# Reading an acidic helix: a nanobody against a DUF3848 domain

One glutamate near the end of a target helix holds the attention of three binder residues at once. What kind of side chain does such a site ask for? The target is a DUF3848 domain-containing protein from Eubacteriales, and the binder is a nanobody.

Every structure and every binding effect here is calculated by computer, and none is measured. Whether any of these designs really binds is unknown.

Target sequence: MTNEELNTRLYEKMFAEQEQFRDWLLSQPPAEILNHAYEYTVREDILMSLEYHDLEDSQARALLKSGKPLKRIF

Starting nanobody: QVQLQESGGGLVQTGGSLRLSCKASGRTAGIDTVAWSRQAPGKQREFVASISWRGGSTYYSGSVKGRFTVSRDNAKETVYLQMNDLKPEDSAVYYCAAIVRRGSLLQLGEKVYWGRGTQVTVSS

Structure prediction before any mutation:
Amino acid sequence: MTNEELNTRLYEKMFAEQEQFRDWLLSQPPAEILNHAYEYTVREDILMSLEYHDLEDSQARALLKSGKPLKRIF
Amino acid sequence: QVQLQESGGGLVQTGGSLRLSCKASGRTAGIDTVAWSRQAPGKQREFVASISWRGGSTYYSGSVKGRFTVSRDNAKETVYLQMNDLKPEDSAVYYCAAIVRRGSLLQLGEKVYWGRGTQVTVSS
């Protein structure tokens, strides 16, 4: 698997993870949403960074093994 | 990192039609909007039409409204520009652009990816 393929798979996994997190937050009371606002924005920055930079193969592979790579990085 | 490839350009008579395609590949999940722009020789690049990646909302410049239609085929990750009733002033290189947007407090997250363009020439 090329570095580009690894990072594309990681991006897709992170995107799906963030969509699930967003959906969960939208089902919560407003106070709970506010309690996670910082986490939500940091996760958005992490996800956006993959539009500018790729991770080394070993880093991408390690994060792909995680069930929730965005949660792990945060 | 999104790659875009336009196709479907060519030579057509005034009043004719063409359909342009913009095929997206790479990290396409993050695309917010795909836009068509065009640039005639000696002129600035101008907006033509756009479509939201998920919702399908469309927007058109006044000069093409009613004549051009933008659409999307989700399965093919392709956006189309159907151009009808073509006029010599529509002659240009047509570019598609993919706009990736995310909300961010630390930096405004927007990245625009451009295709190489496809030539449309409308003869009198």

Numbering runs sequentially along each chain, not by an antibody scheme.

The glutamate is the target's E51. In the starting model, the binder's Q1, V100 and Y113 all pack on it, and Y113 also hydrogen-bonds to it. Around it lie more acids, E44, D45 and D54, with M48 and Y52 among them. Most of the binder's contacts come from its third loop, CDR3. From CDR1, R27 reaches D54, while A29 packs on the target's F15, as does R54 from CDR2.

Each step below tests substitutions on the incumbent, the best design so far.

## Step 1: L105->K with Q107->Y

Are L105->K and Q107->Y, both in CDR3, harmful or helpful together?

Prediction: neither, apparently; expected binding is about the same, and the starting design stays the incumbent.

The old L105 only grazes the target's T41, and the old Q107 only grazes D45. In the new model, neither K105 nor Y107 settles into a steady contact. Small gains appear elsewhere, such as R102 packing on L47. Since the new side chains find no lasting partner, a flat result is a reasonable inference.

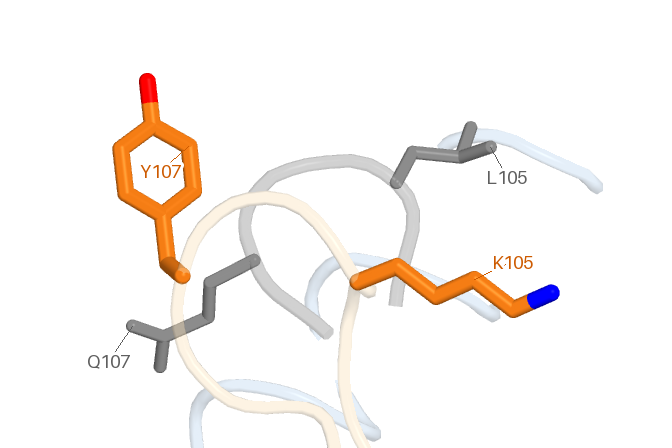
The old binder laid onto the new pose at L105->K and Q107->Y, old side chains gray and new ones orange, with no target residue close enough to be drawn in blue. These views use one predicted model apiece and draw its polar contacts as dashes; the description keeps to bonds found in a majority of the models.

## Step 2: R27->T with R54->K and L105->I

Relative to the incumbent, is the variant with R27->T (CDR1), R54->K (CDR2) and L105->I (CDR3) a tighter or a looser binder?

Prediction: looser, and by a large margin; the incumbent stays.

R27 has much to lose. It packs on the target's N7, T8 and Y11, its side chain hydrogen-bonds to the backbone of L50, and it forms a salt bridge with D54. R54 packs on F15, while L105 makes only slight contact with T41. The new model gives no reliable placement, so the replacements' contacts cannot be read. One likely factor is that threonine carries no charge to answer D54, but the three substitutions are not separated.

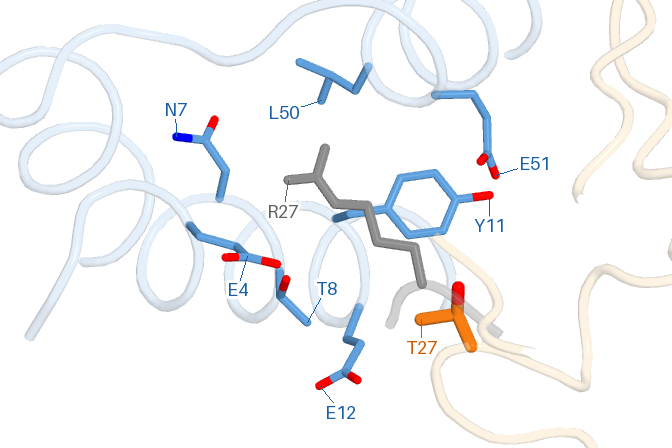
Close-up of R27->T with the target's N7, T8, Y11, L50 and E51 among the residues drawn.

## Step 3: V100->E with G103->R and Y113->K

Is the binder improved by V100->E, G103->R and Y113->K, all in CDR3?

Prediction: it appears not; binding worsens greatly, and the incumbent is kept.

V100 packs on the target's M48 and E51. G103 offers a backbone hydrogen bond to E44. Y113 packs on E51 and hydrogen-bonds to both its side chain and its backbone. No dependable pose emerges for the variant. V100->E brings a negative charge to a spot beside E51, also negative, and that repulsion may contribute. How the blame divides among the three is unknown.

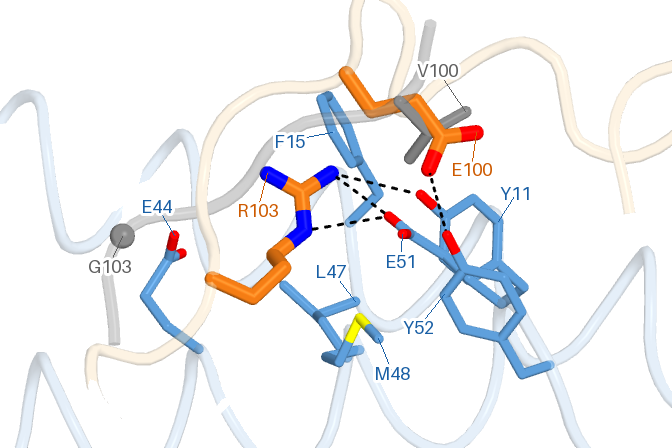
Close-up of G103->R and V100->E with the target's E44, M48, E51 and Y52 among the residues drawn.

## Step 4: R102->K with L106->I

True or false: compared with the incumbent, R102->K and L106->I in CDR3 change binding very little?

Prediction: false; binding deteriorates plainly, and the incumbent stays.

Both look like gentle swaps. R102 packs on the target's E44 and M48 and forms a salt bridge with E44, while L106 packs on D45. Lysine keeps the positive charge, and isoleucine is as greasy as leucine and the same size. So charge and greasiness alone do not explain the loss, and with no trustworthy pose the contacts cannot settle it. Nor can either substitution be singled out.

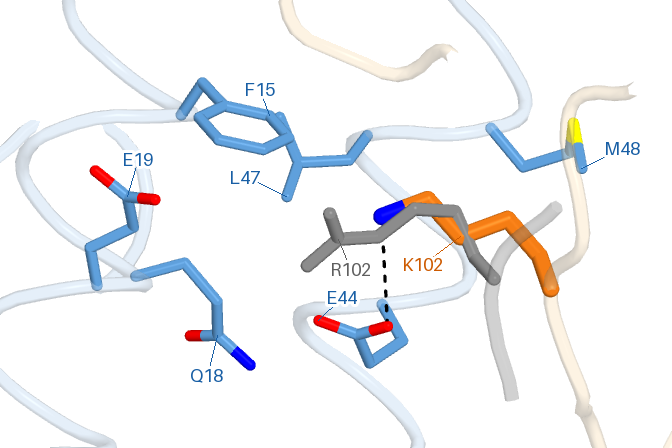
Close-up of R102->K with the target's F15, E44, L47 and M48 among the residues drawn.

## Step 5: K111->Q

Is binding better after K111->Q, near the end of CDR3, or not?

Prediction: not. It's worse, and the incumbent remains.

This substitution stands alone, so the predicted loss belongs to it. K111 packs on the target's Y52. Glutamine is polar but uncharged, and the model does not place the variant with confidence. A plausible inference is that a positive charge is useful here, with the acids E51 and D54 close to Y52 in the sequence.

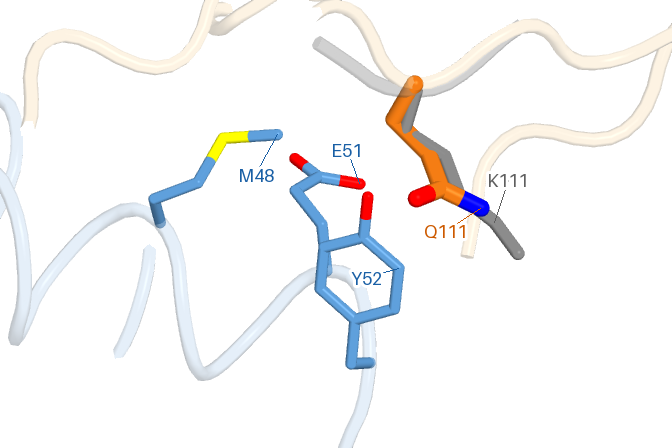
K111->Q laid onto the earlier design's pose, with the target's M48, E51 and Y52 drawn.

## Step 6: A29->I with G30->F and L106->E

Are A29->I and G30->F in CDR1, joined by L106->E in CDR3, harmful or helpful?

Prediction: harmful, apparently, and severely so; the incumbent holds.

A29 packs on the target's F15, and G30 lightly touches Y11 and F15. L106 packs on D45. The variant has no clear modelled interface to compare. Glutamate at 106 would set one negative charge against another at D45, a likely part of the trouble. The two larger CDR1 side chains may matter too, and the step cannot tell them apart.

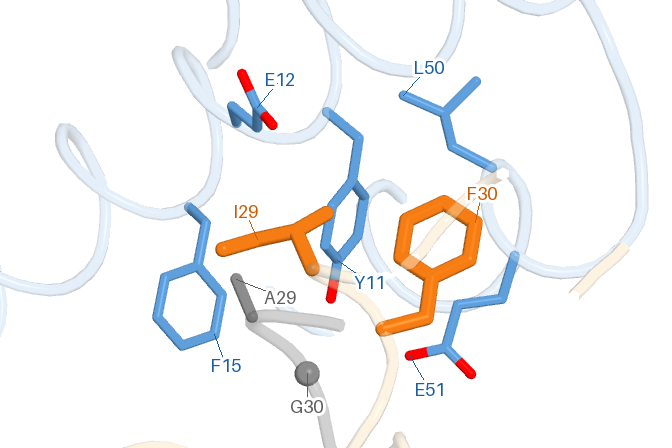
Close-up of G30->F and A29->I with the target's Y11, F15, L50 and E51 among the residues drawn.

## Step 7: G103->W with L105->K and Q107->Y

Relative to the incumbent, is the variant with G103->W, L105->K and Q107->Y a tighter or a looser binder?

Prediction: tighter, plainly; this variant becomes the new incumbent.

Two of these substitutions are those of step 1, where they changed little. The added one is G103->W, so the gain depends on tryptophan, at least in this company. W103 keeps the backbone hydrogen bond to the target's E44 and now packs on it too. Y107 now packs on M48, S49, Y52 and H53, and K105 gains a backbone hydrogen bond to D45. R54 gives up its packing on F15, but R102 takes up contact there. The large aromatic surface of W103 may help the loop settle, an inference from these gains.

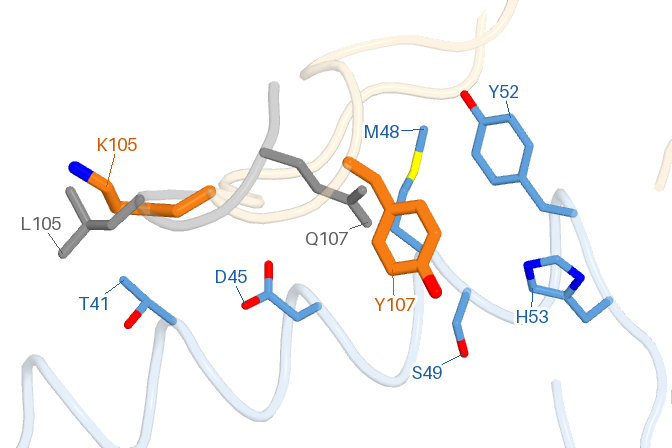
Close-up of Q107->Y and L105->K with the target's T41, D45, M48, S49, Y52 and H53 drawn.

## Step 8: R27->S with L106->S and G109->R

Is the new incumbent improved by R27->S in CDR1 with L106->S and G109->R in CDR3?

Prediction: it appears not; binding worsens greatly, and the incumbent stays.

R27 now bridges two of the target's acids, E4 and D54, besides its packing on N7, T8 and Y11 and its hydrogen bond to the backbone of L50. L106 packs on D45 and gives it a backbone hydrogen bond. G109 only brushes M48. The variant's pose is too uncertain to read. Serine, like threonine in step 2, is small and uncharged, so losing the arginine's charge is again a likely contributor, though not an isolated one.

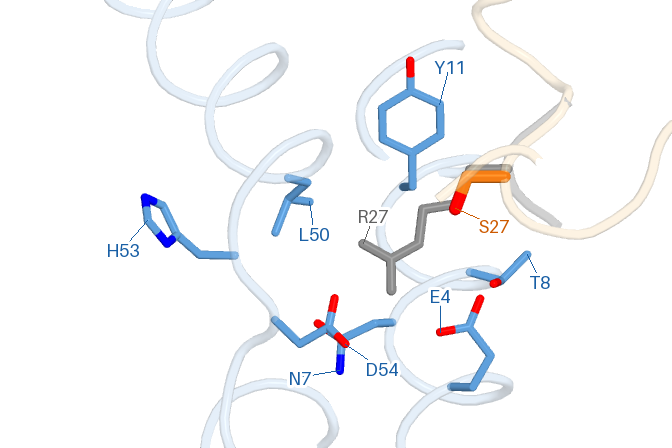
R27->S laid onto the earlier design's pose, with the target's E4, Y11, L50 and D54 among the residues drawn.

## Step 9: S104->A with Y107->R

True or false: compared with the incumbent, S104->A and Y107->R in CDR3 change binding very little?

Prediction: false; binding deteriorates plainly, and the incumbent is kept.

S104 hydrogen-bonds to the target's D45 and packs on M48. Y107 covers M48, S49, Y52 and H53. Alanine has no hydroxyl, and arginine swaps an aromatic ring for a charge. The loss of tyrosine's ring is a reasonable suspect, but the two changes come together and the model finds no firm pose.

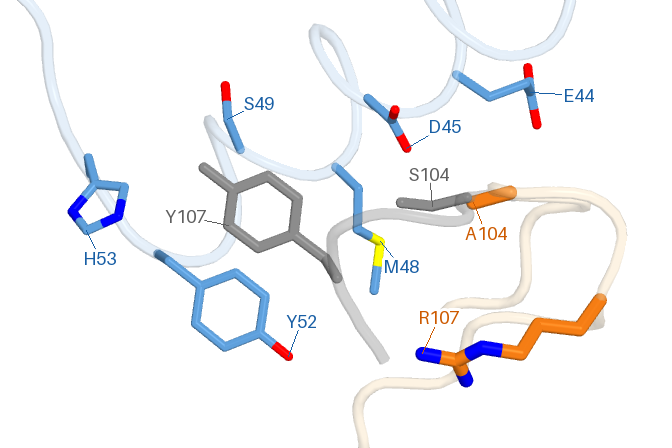
Y107->R and S104->A laid onto the earlier design's pose, with the target's E44, D45, M48 and Y52 among the residues drawn.

## Step 10: Y107->N with L108->V

Is binding better after Y107->N and L108->V in CDR3, or not?

Prediction: not. It's far worse, and the incumbent stays.

L108 has no steady contact with the target, while Y107 packs on M48, S49, Y52 and H53. That imbalance points toward position 107, without proving it. Asparagine is smaller and has no aromatic ring, so it probably cannot cover the same surface. The variant's own contacts remain unresolved.

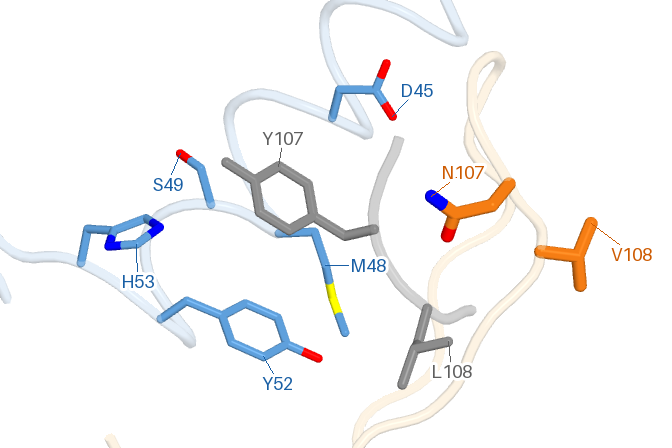
Y107->N and L108->V laid onto the earlier design's pose, with the target's D45, M48, S49, Y52 and H53 drawn.

## Step 11: K105->A with Y107->M and K111->Y

Are K105->A, Y107->M and K111->Y, all in CDR3, harmful or helpful?

Prediction: harmful, apparently, and by a wide margin; the incumbent is unchanged.

K105 makes a backbone hydrogen bond to the target's D45, Y107 packs on the M48 to H53 stretch, and K111 packs on Y52. Methionine is greasy and fairly large but not aromatic, which again fits a need for a ring at 107. K111->Y also removes a positive charge, as K111->Q does in step 5. No confident model shows which loss counts most.

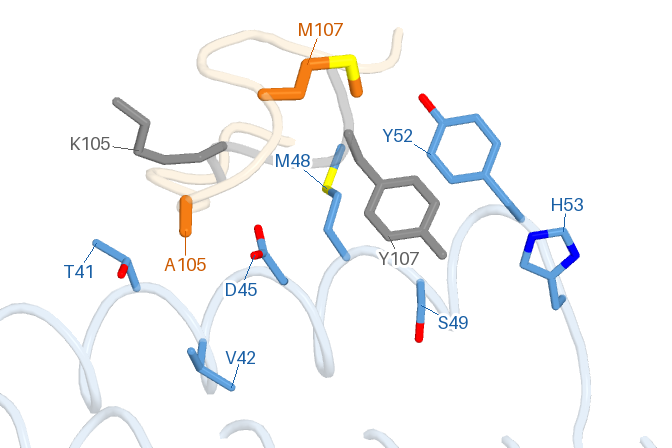
Y107->M and K105->A laid onto the earlier design's pose, with the target's T41, D45, M48 and Y52 among the residues drawn.

## Step 12: V100->I with L108->Y

Relative to the incumbent, is the variant with V100->I and L108->Y in CDR3 a tighter or a looser binder?

Prediction: looser, plainly; the incumbent remains.

This time the contacts can be read. V100 packs on the target's M48 and E51, but I100 only skims them. Y108, like L108 before it, finds no steady partner. Elsewhere, Y113 loses its hydrogen bond to the backbone of E51, and Y107 no longer packs on S49. Q1 gains a backbone-to-backbone hydrogen bond with E51, but that does not rescue the prediction. Isoleucine is slightly larger than valine and may fit less well, though L108->Y could share the cost.

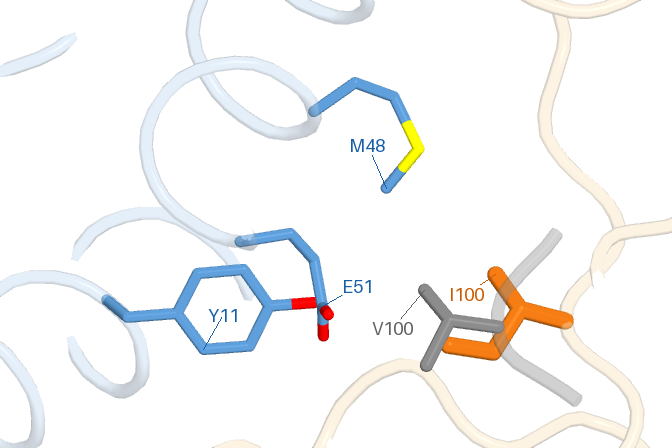
Close-up of V100->I with the target's Y11, M48 and E51 drawn.

## Step 13: W53->A

Is the incumbent improved by W53->A in CDR2?

Prediction: it appears so, plainly; this variant becomes the new incumbent.

The substitution stands alone, yet neither W53 nor A53 steadily touches the target. The changes are next door and beyond: R54 forms a salt bridge with the target's E19, despite sitting near the like-charged R22, and W103 now packs on Y40. Perhaps removing a bulky side chain lets its neighbor R54 settle differently. That is an inference, since no direct contact explains the gain.

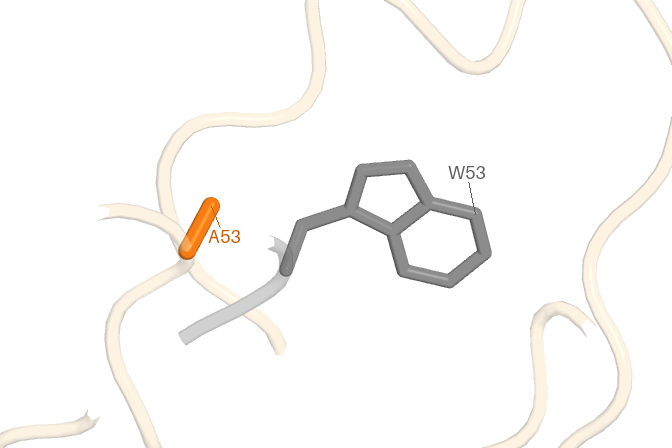
Close-up of W53->A, with no target residue close enough to be drawn.

## Step 14: L108->G with G109->Q

True or false: compared with the incumbent, L108->G and G109->Q in CDR3 change binding very little?

Prediction: false; binding improves plainly, and this variant is the new incumbent.

Neither residue does much directly. G108 and Q109 both just brush the target's M48. Elsewhere, R27 gains a salt bridge with E4 and K105 packs on T41, while R102 loses its packing on F15. Glycine is more flexible than leucine, which may help the loop adjust, but the contacts do not firmly explain the gain or divide it between the two substitutions.

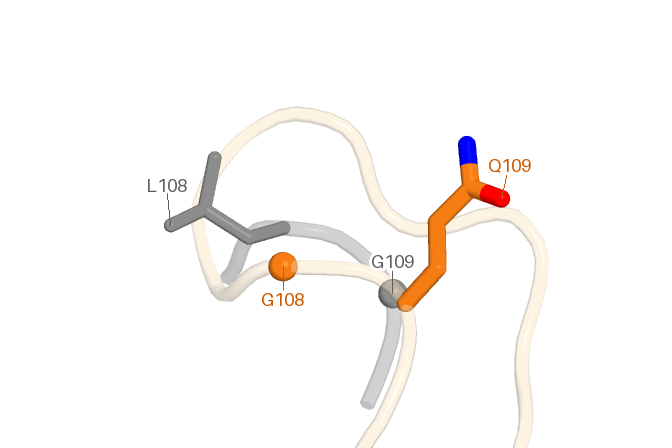
Close-up of G109->Q and L108->G, with no target residue close enough to be drawn.

## Step 15: R27->Q with L106->F and Y107->D

Is binding better after R27->Q in CDR1 with L106->F and Y107->D in CDR3, or not?

Prediction: not. It's far worse, and the incumbent stays.

R27 holds E4 and D54 by salt bridges, L106 packs on D45 and gives it a backbone hydrogen bond, and Y107 packs on D45, M48, S49, Y52 and H53. Glutamine is uncharged, and aspartate adds a negative charge near D45. Poorer charge matching is a fair inference, but three altered positions and an unsettled pose leave their shares unknown.

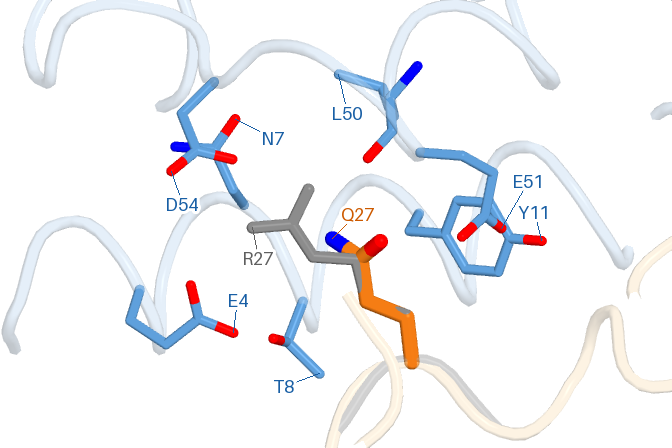
R27->Q laid onto the earlier design's pose, with the target's E4, Y11, L50 and D54 among the residues drawn.

## Step 16: L106->A with Y107->R

Are L106->A and Y107->R in CDR3 harmful or helpful?

Prediction: harmful, apparently, and greatly so; the incumbent is kept.

Here the model shows the trade. R107 packs on the target's D45 and forms a salt bridge with it, but loses Y107's contact with M48, S49, Y52 and H53. A106 has no steady contact at all, where L106 both packs on D45 and gives it a backbone hydrogen bond. R27 also loses its salt bridge with E4. One new charge pair probably does not repay so much lost surface.

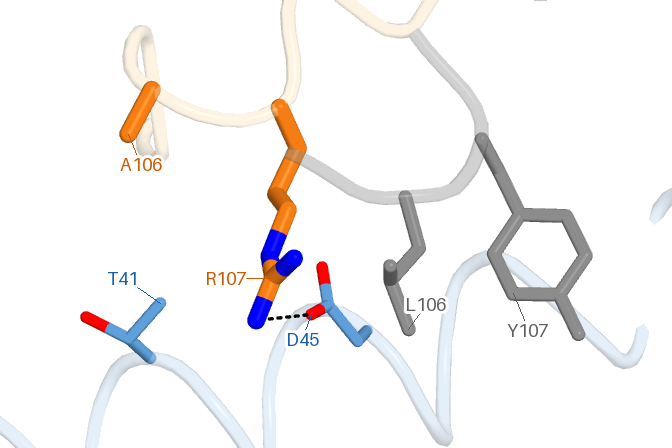
The old binder laid onto the new pose at Y107->R and L106->A, with the target's T41 and D45 drawn.

## The final design

The overall best is the variant from step 14. It carries W53->A, G103->W, L105->K, Q107->Y, L108->G and G109->Q, and its predicted binding is far better than the starting design's.

Final nanobody: QVQLQESGGGLVQTGGSLRLSCKASGRTAGIDTVAWSRQAPGKQREFVASISARGGSTYYSGSVKGRFTVSRDNAKETVYLQMNDLKPEDSAVYYCAAIVRRWSKLYGQEKVYWGRGTQVTVSS

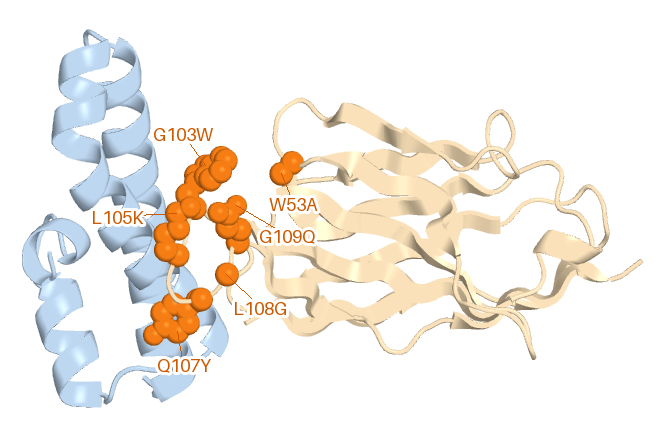
The whole final complex, target pale blue and binder pale orange, with the side chains that differ from the start as orange spheres.

## What this target wants from a binder

The predictions favor positive charge facing the target's acids. R27 meets E4 and D54, and every uncharged replacement tried there goes with a large loss, though always in company. R102 meets E44, and even lysine is in a losing pair. At 111, lysine is favored beside Y52: glutamine alone weakens predicted binding.

They favor broad aromatic side chains at two places. Tryptophan at 103 brings a gain when added to K105 and Y107. Tyrosine at 107 then covers M48, S49, Y52 and H53; arginine, asparagine, methionine and aspartate all sit in losing variants, never alone.

Leucine at 106, against D45, is best left as it is: isoleucine, glutamate, serine, phenylalanine and alanine all appear in losing combinations. Valine at 100 and tyrosine at 113, both beside E51, also look worth keeping, on thinner evidence.

What should be avoided? New acids near D45 and E51, and trading a wide contact for a single salt bridge. And positions that scarcely touch the target still deserve attention: W53->A helps by itself in the predictions, and L108->G with G109->Q helps as a pair.